The target is a bacterial calcium binding protein.

Target sequence: MTPPNRAALAALVAEATVDCYNDSECVTGFYTMLDEHLVLPFQTFVSGTEVTVSGIDLTAEECIAVICVRGQWRQRIPILDLPLPTPPPAGAQWVEAYRHWLR

Starting minibinder: NNLTPREPERAAARRHMASTEVQLRFRADGIARIEGNPNPSGAERERLRHPKGKYRRLQKFRAKLARKLQ

The two are predicted to dock like this:
């Protein structure tokens, strides 16, 4: 039996990047999969402070970022820098596929 | 700390809009060729599932880009 994460990640990468001809199109592909499948909102801890992840965005630097909120405070954090909670939200496999693709 | 789009983010949104419109036209043409067949095979119907999924996701992305550019 193959290791489940490796085969599953490769399949997710292939699906997210289908018909992509450059890195920008590939990043957009991952963004649209995350926008469709990552279940929001969810809570996590960033530097010991609980935040609610309420949105997802594609930045001017071609970075997939999440919108983190606490009270009136809002901040964008690169999704790959966001600690995922345990258990992770549904759709988190797409974050891992994106991480895998960038390596 | 305001997350309102800045001018570099608007410029990036314009670039993504242009690329997304091209991709939408290409995929719409592919879907239309298969759907123009009045008796599609089971294989032809299965081949529509992935392009239609990506087409729907790109339409949603285009709508988000349009809101950023308003």

All structures and binding outcomes here are computational predictions, and none has been measured.

The first mutant changes F to L at position 61, in the binder's second helix, where the ring rests against the target's T28, Y31, T32 and L58. It is predicted to bind worse than the starting design, which remains the parent. L61 cannot be placed reliably, but a smaller, branched side chain may cover this patch less well.

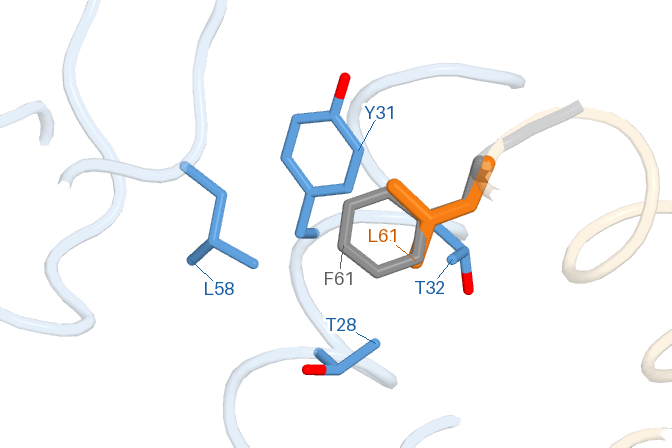
F to L at position 61 beside target T28, Y31, T32 and L58, with the old side chain gray, the new one orange and target residues blue. Throughout, dashed lines are the polar contacts of just the one model drawn; only those that persist from model to model count as bonds in the text.

R to A at position 27 removes a first-helix arginine that lies against target D19 and forms a salt bridge with it. The modelled interface improves greatly, and this mutant becomes the parent. A27 makes no lasting contact with the target, so the contacts don't explain the gain. Alanine may stabilize the helix or relieve crowding.

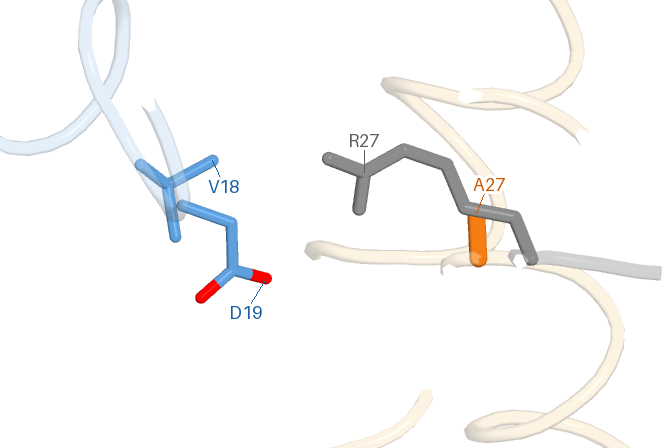
R to A at position 27, near target V18 and D19.

R to Y at position 57 replaces a second-helix residue that lies across target T32, M33 and E36 and pairs with the charge of E36. The calculation strongly disfavors it. No dependable placement emerges for Y57; a rigid, neutral ring probably suits this acidic site less than flexible, positive arginine.

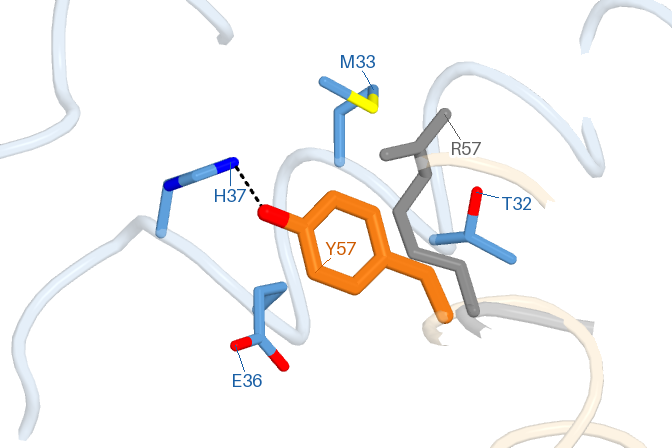
R to Y at position 57, with target T32, M33, E36 and H37.

In the first helix, R to I at position 15 gives up a salt bridge to target E62. Predicted binding is about the same, and the parent stays. I15 only grazes target A60. Elsewhere, binder H50 and P51 reach target V18 while binder R57 and K60 lose salt bridges, so gains and losses may cancel.

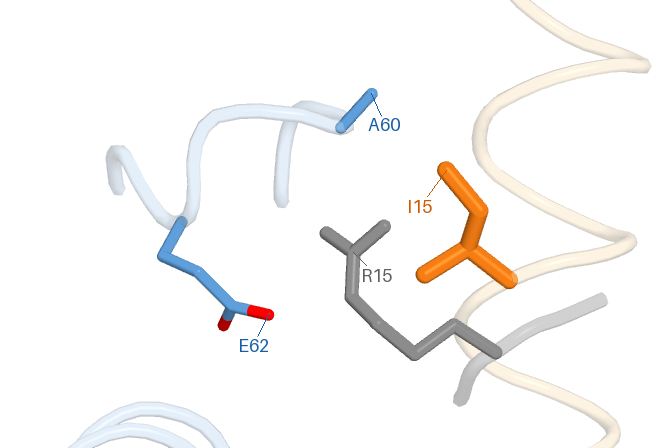
R to I at position 15, beside target A60 and E62.

H to D at position 16 alters a residue that touches target L58 and hydrogen-bonds to E62. The calculation has no clear preference, so histidine is kept. D16 sits near the like charge of target E62, a cost perhaps offset by new contacts from binder R15 to the target's A60 backbone and from binder K54 to target V18.

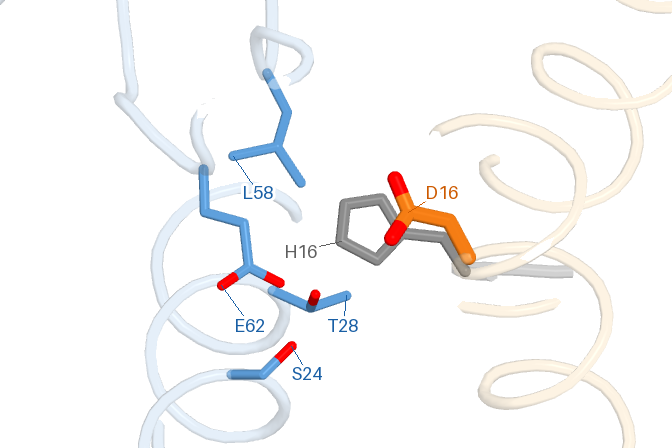
H to D at position 16, among target S24, T28, L58 and E62.

K to T at position 60 takes away the second-helix lysine that pairs with target D35. The modelled interface holds steady, and the parent is retained. T60 hardly reaches D35, suggesting that this salt bridge adds little, as is common for charge pairs exposed to water.

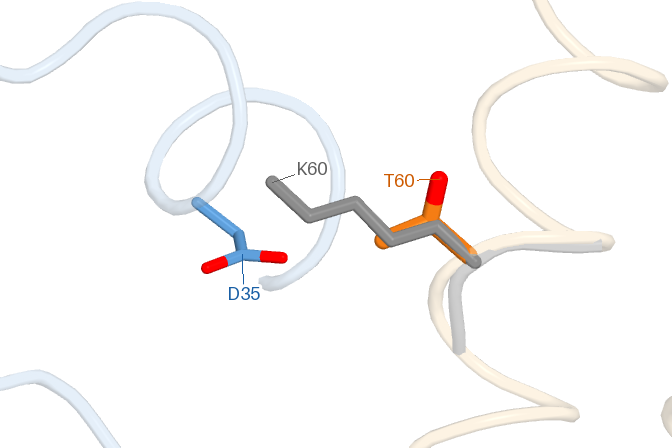
K to T at position 60, next to target D35.

Near the end of that helix, K to S at position 68 removes a salt bridge to target D57. Predicted binding hardly moves, and the substitution is not carried forward. S68 has no stable target partner, but binder K64 switches from target D35 to D57, which may partly compensate.

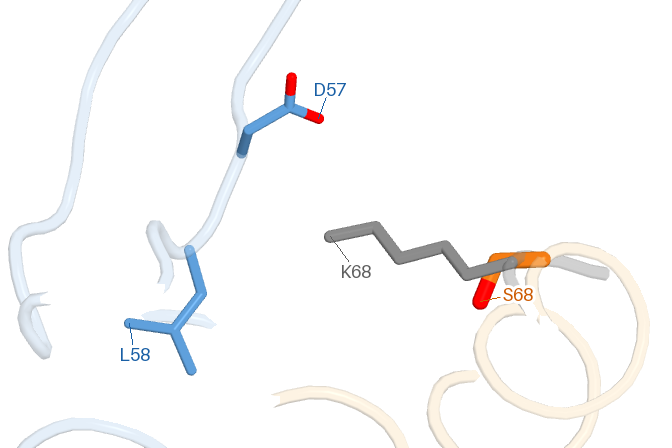
K to S at position 68, with target D57 and L58.

Q to H at position 23 changes a first-helix residue that leans on target E25. This mutant is predicted to bind worse. H23 contacts target D19 instead, and its stiffer ring may be unable to follow the surface as glutamine does.

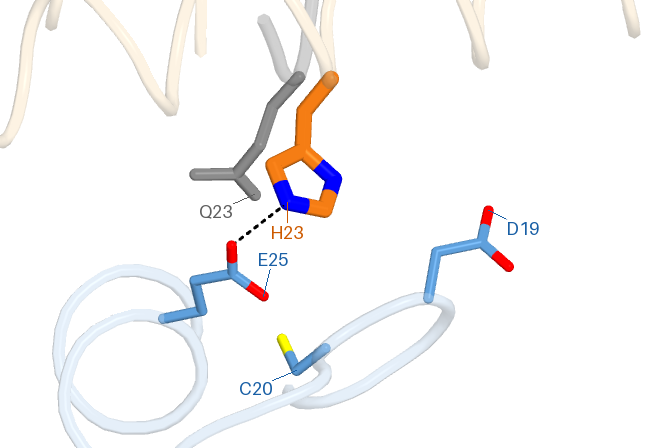
Q to H at position 23, near target D19, C20 and E25.

R to V at position 15 puts a short hydrophobic side chain in place of the salt bridge to target E62. The mutant comes out level with the parent, which stays. V15 makes no persistent contact, and binder H16 moves its hydrogen bond from target E62 to the T59 backbone. As with isoleucine, the interface seems to adjust around the loss.

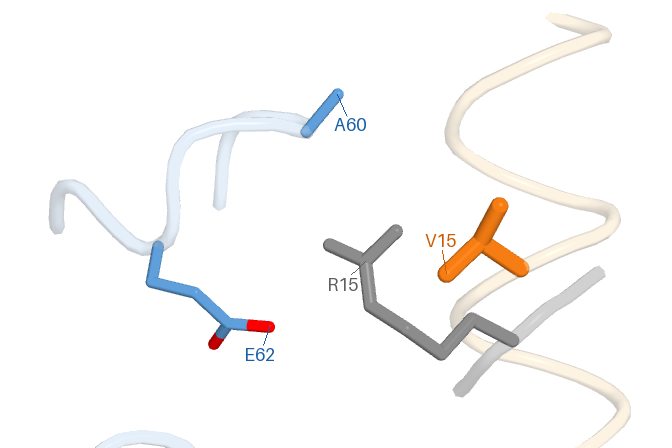
R to V at position 15, beside target A60 and E62.

K to H at position 54 replaces a second-helix lysine that hydrogen-bonds to the backbone of target V18. The modelled interface deteriorates. H54 keeps that bond and also presses against V18, so the local contacts offer no explanation. Losing positive charge near an acidic loop may matter, as may the lost contact between binder F61 and target L58.

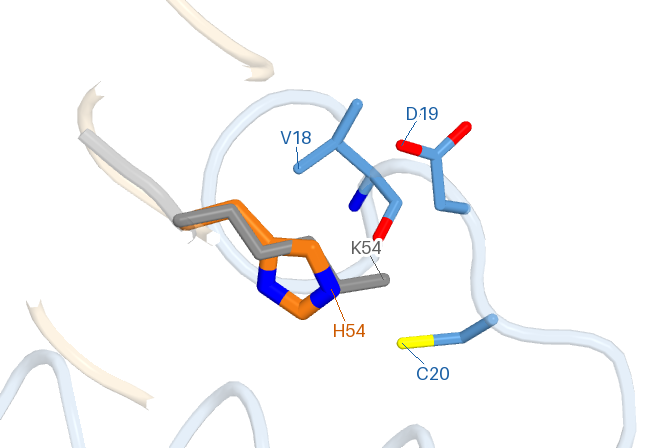
K to H at position 54, with target V18, D19 and C20.

F to N at position 61 swaps the ring covering target T28, Y31, T32 and L58 for a small amide. Binding is predicted to be far worse. The placement of N61 is uncertain, but a short polar group is unlikely to replace the ring's broad nonpolar surface.

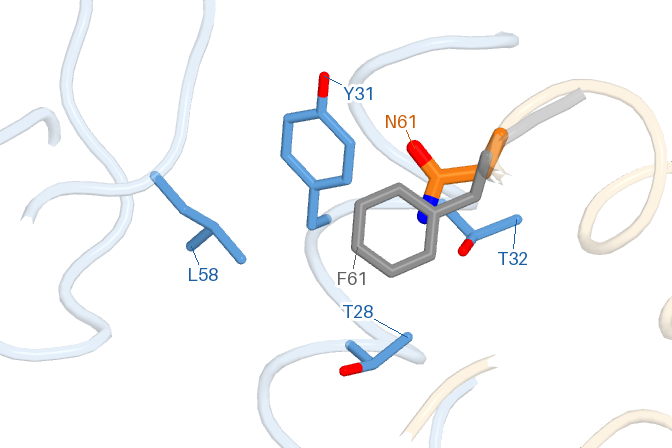
F to N at position 61, facing target T28, Y31, T32 and L58.

F to H at position 61 offers the same target patch a smaller, more polar ring. It is disfavored by the calculation. H61 still meets target Y31 and T32 but loses T28 and L58, and binder R15 and R57 lose salt bridges. Aromatic character alone is apparently not enough.

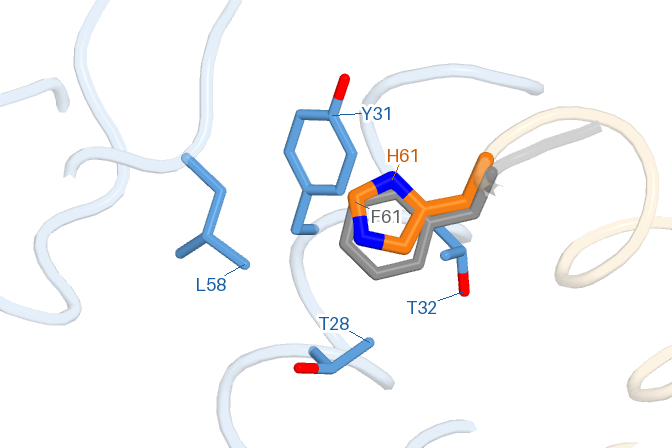
F to H at position 61, amid target T28, Y31, T32 and L58.

E to D at position 9 shortens a first-helix acid that forms a salt bridge with target R76. The prediction is essentially unchanged, so the parent stands. D9 just brushes target A60 and R76. The bridge looks dispensable, although shifting contacts elsewhere could mask a cost.

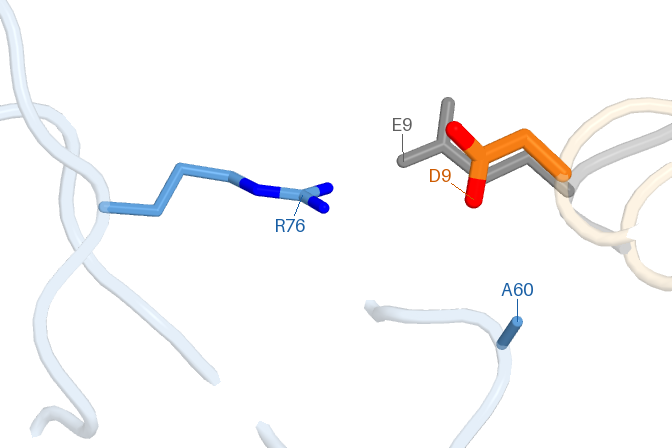
E to D at position 9, near target A60 and R76.

A to F at position 12 enlarges a first-helix residue tucked against target A60. The mutant is predicted to bind worse. F12 spreads over target L58, T59, A60 and E62, but binder H16 leaves target L58, and binder E9 and K68 lose their salt bridges. The ring probably gains its contacts by displacing other parts of the interface.

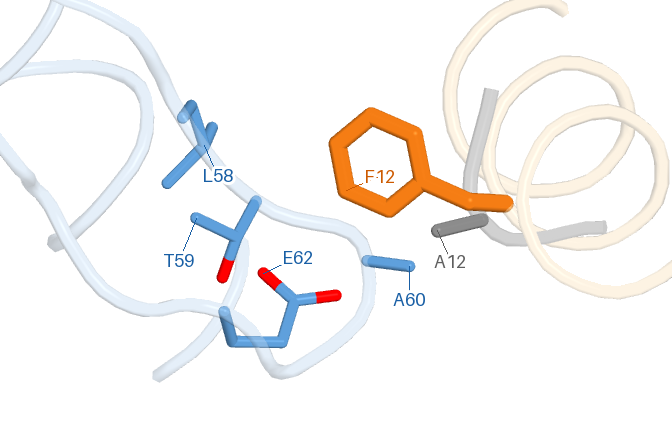
A to F at position 12, with target L58, T59, A60 and E62.

F to R at position 26 replaces a first-helix ring that only skims target Y21. The modelled interface improves, and R26 joins A27 in the parent. The arginine forms salt bridges with target D19 and E25, hydrogen-bonds to the D19 backbone and lies along D19 and Y21. Its long stem and positive tip likely suit this acidic site, enough to outweigh a salt bridge lost by binder R57.

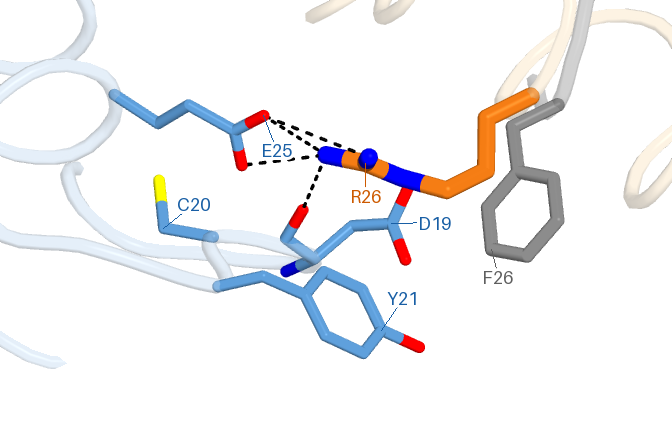
F to R at position 26, among target D19, C20, Y21 and E25.

On this parent, F to E at position 61 puts an acid where the ring contacts target T28, Y31, T32 and L58. The calculation disfavors the change. Of those partners E61 keeps only Y31, and it sits close to target D35, so charge repulsion probably adds to the lost packing.

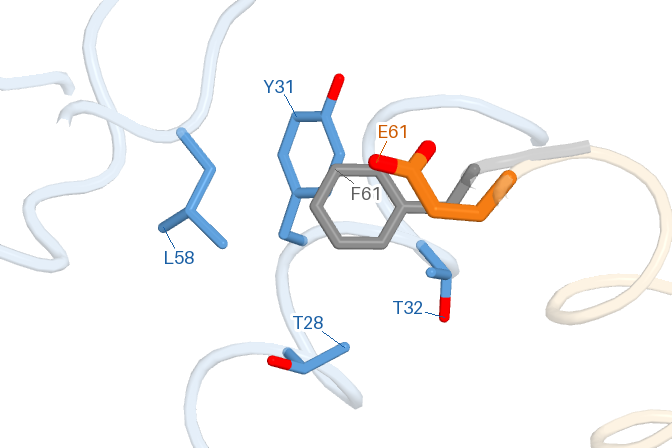
F to E at position 61, beside target T28, Y31, T32 and L58.

F to S at position 61 trades the ring on that same patch for a small hydroxyl side chain. The modelled interface deteriorates. S61 scarcely reaches target Y31 and T32, and binder H16 loses its hydrogen bond to target E62. This again suggests that the patch needs broad hydrophobic cover.

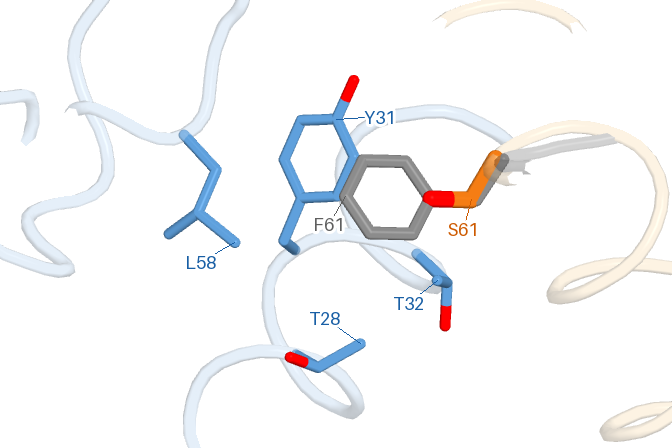
F to S at position 61, with target T28, Y31, T32 and L58.

P to L at position 51 changes a second-helix proline that has no consistent target contact. This mutant is predicted to bind better and becomes the parent. L51 settles against target V18 and D19, and binder R47 gains a salt bridge to D19. Added packing is a likely reason, and removing proline may also make the helix more regular.

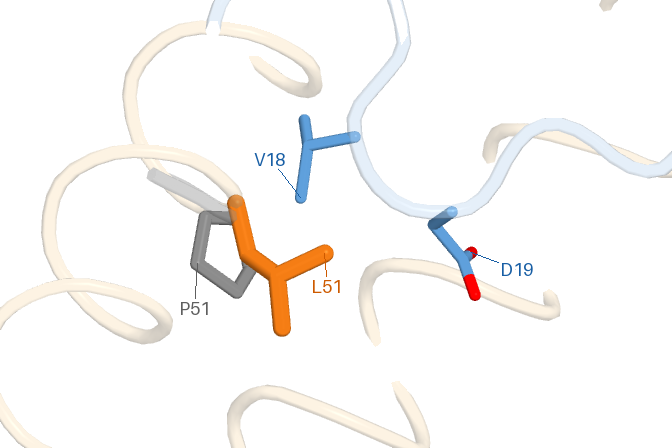
P to L at position 51, next to target V18 and D19.

R to I at position 15 returns on this parent, where the arginine pairs with target E62 and hydrogen-bonds to the A60 backbone. The calculation finds little difference, and arginine stays. I15 holds no regular contact, while binder H16 again moves from target E62 to the T59 backbone, possibly cushioning the loss.

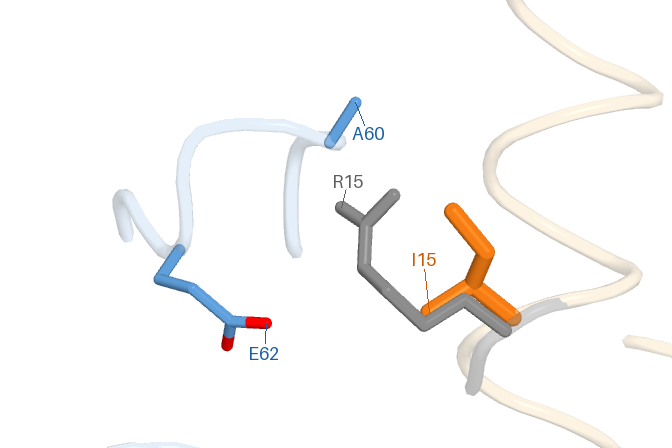
R to I at position 15, near target A60 and E62.

The best design overall carries F to R at position 26, R to A at position 27 and P to L at position 51. It is predicted to bind far better than the start, and its interface is modelled with confidence.

Final sequence: NNLTPREPERAAARRHMASTEVQLRRAADGIARIEGNPNPSGAERERLRHLKGKYRRLQKFRAKLARKLQ

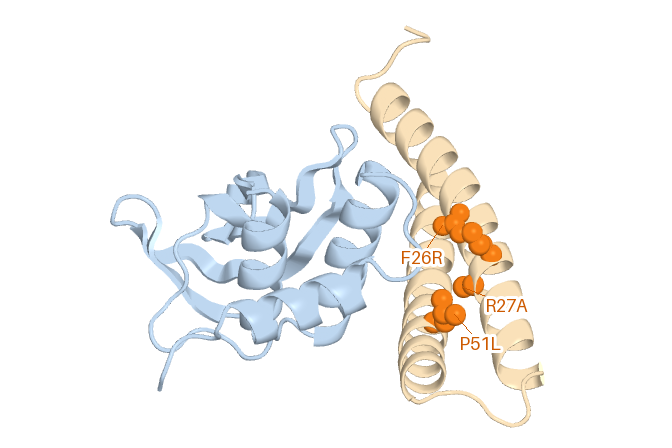
The whole final complex, with the target pale blue, the binder pale orange and side chains that differ from the start as orange spheres.

For this target, the predictions favor a hydrophobic anchor surrounded by well-placed positive side chains. The anchor is binder F61 on target T28, Y31, T32 and L58, where L, N, H, E and S are all disfavored. Around the target's V18 to Y21 loop, they favor arginine at binder position 26, a small alanine at 27 and leucine at 51. Long, flexible side chains are preferred at binder Q23, K54 and R57, so avoid histidine at the first two and especially tyrosine at the third. Binder position 12 appears best kept small.

Individual substitutions at binder positions 9, 15, 16, 60 and 68 leave predicted binding about the same, so these offer more freedom. A visible contact is not necessarily a valuable one: the modelled interface improves greatly when binder position 27 gives up its salt bridge, and deteriorates when a bulky ring at 12 touches more of the target.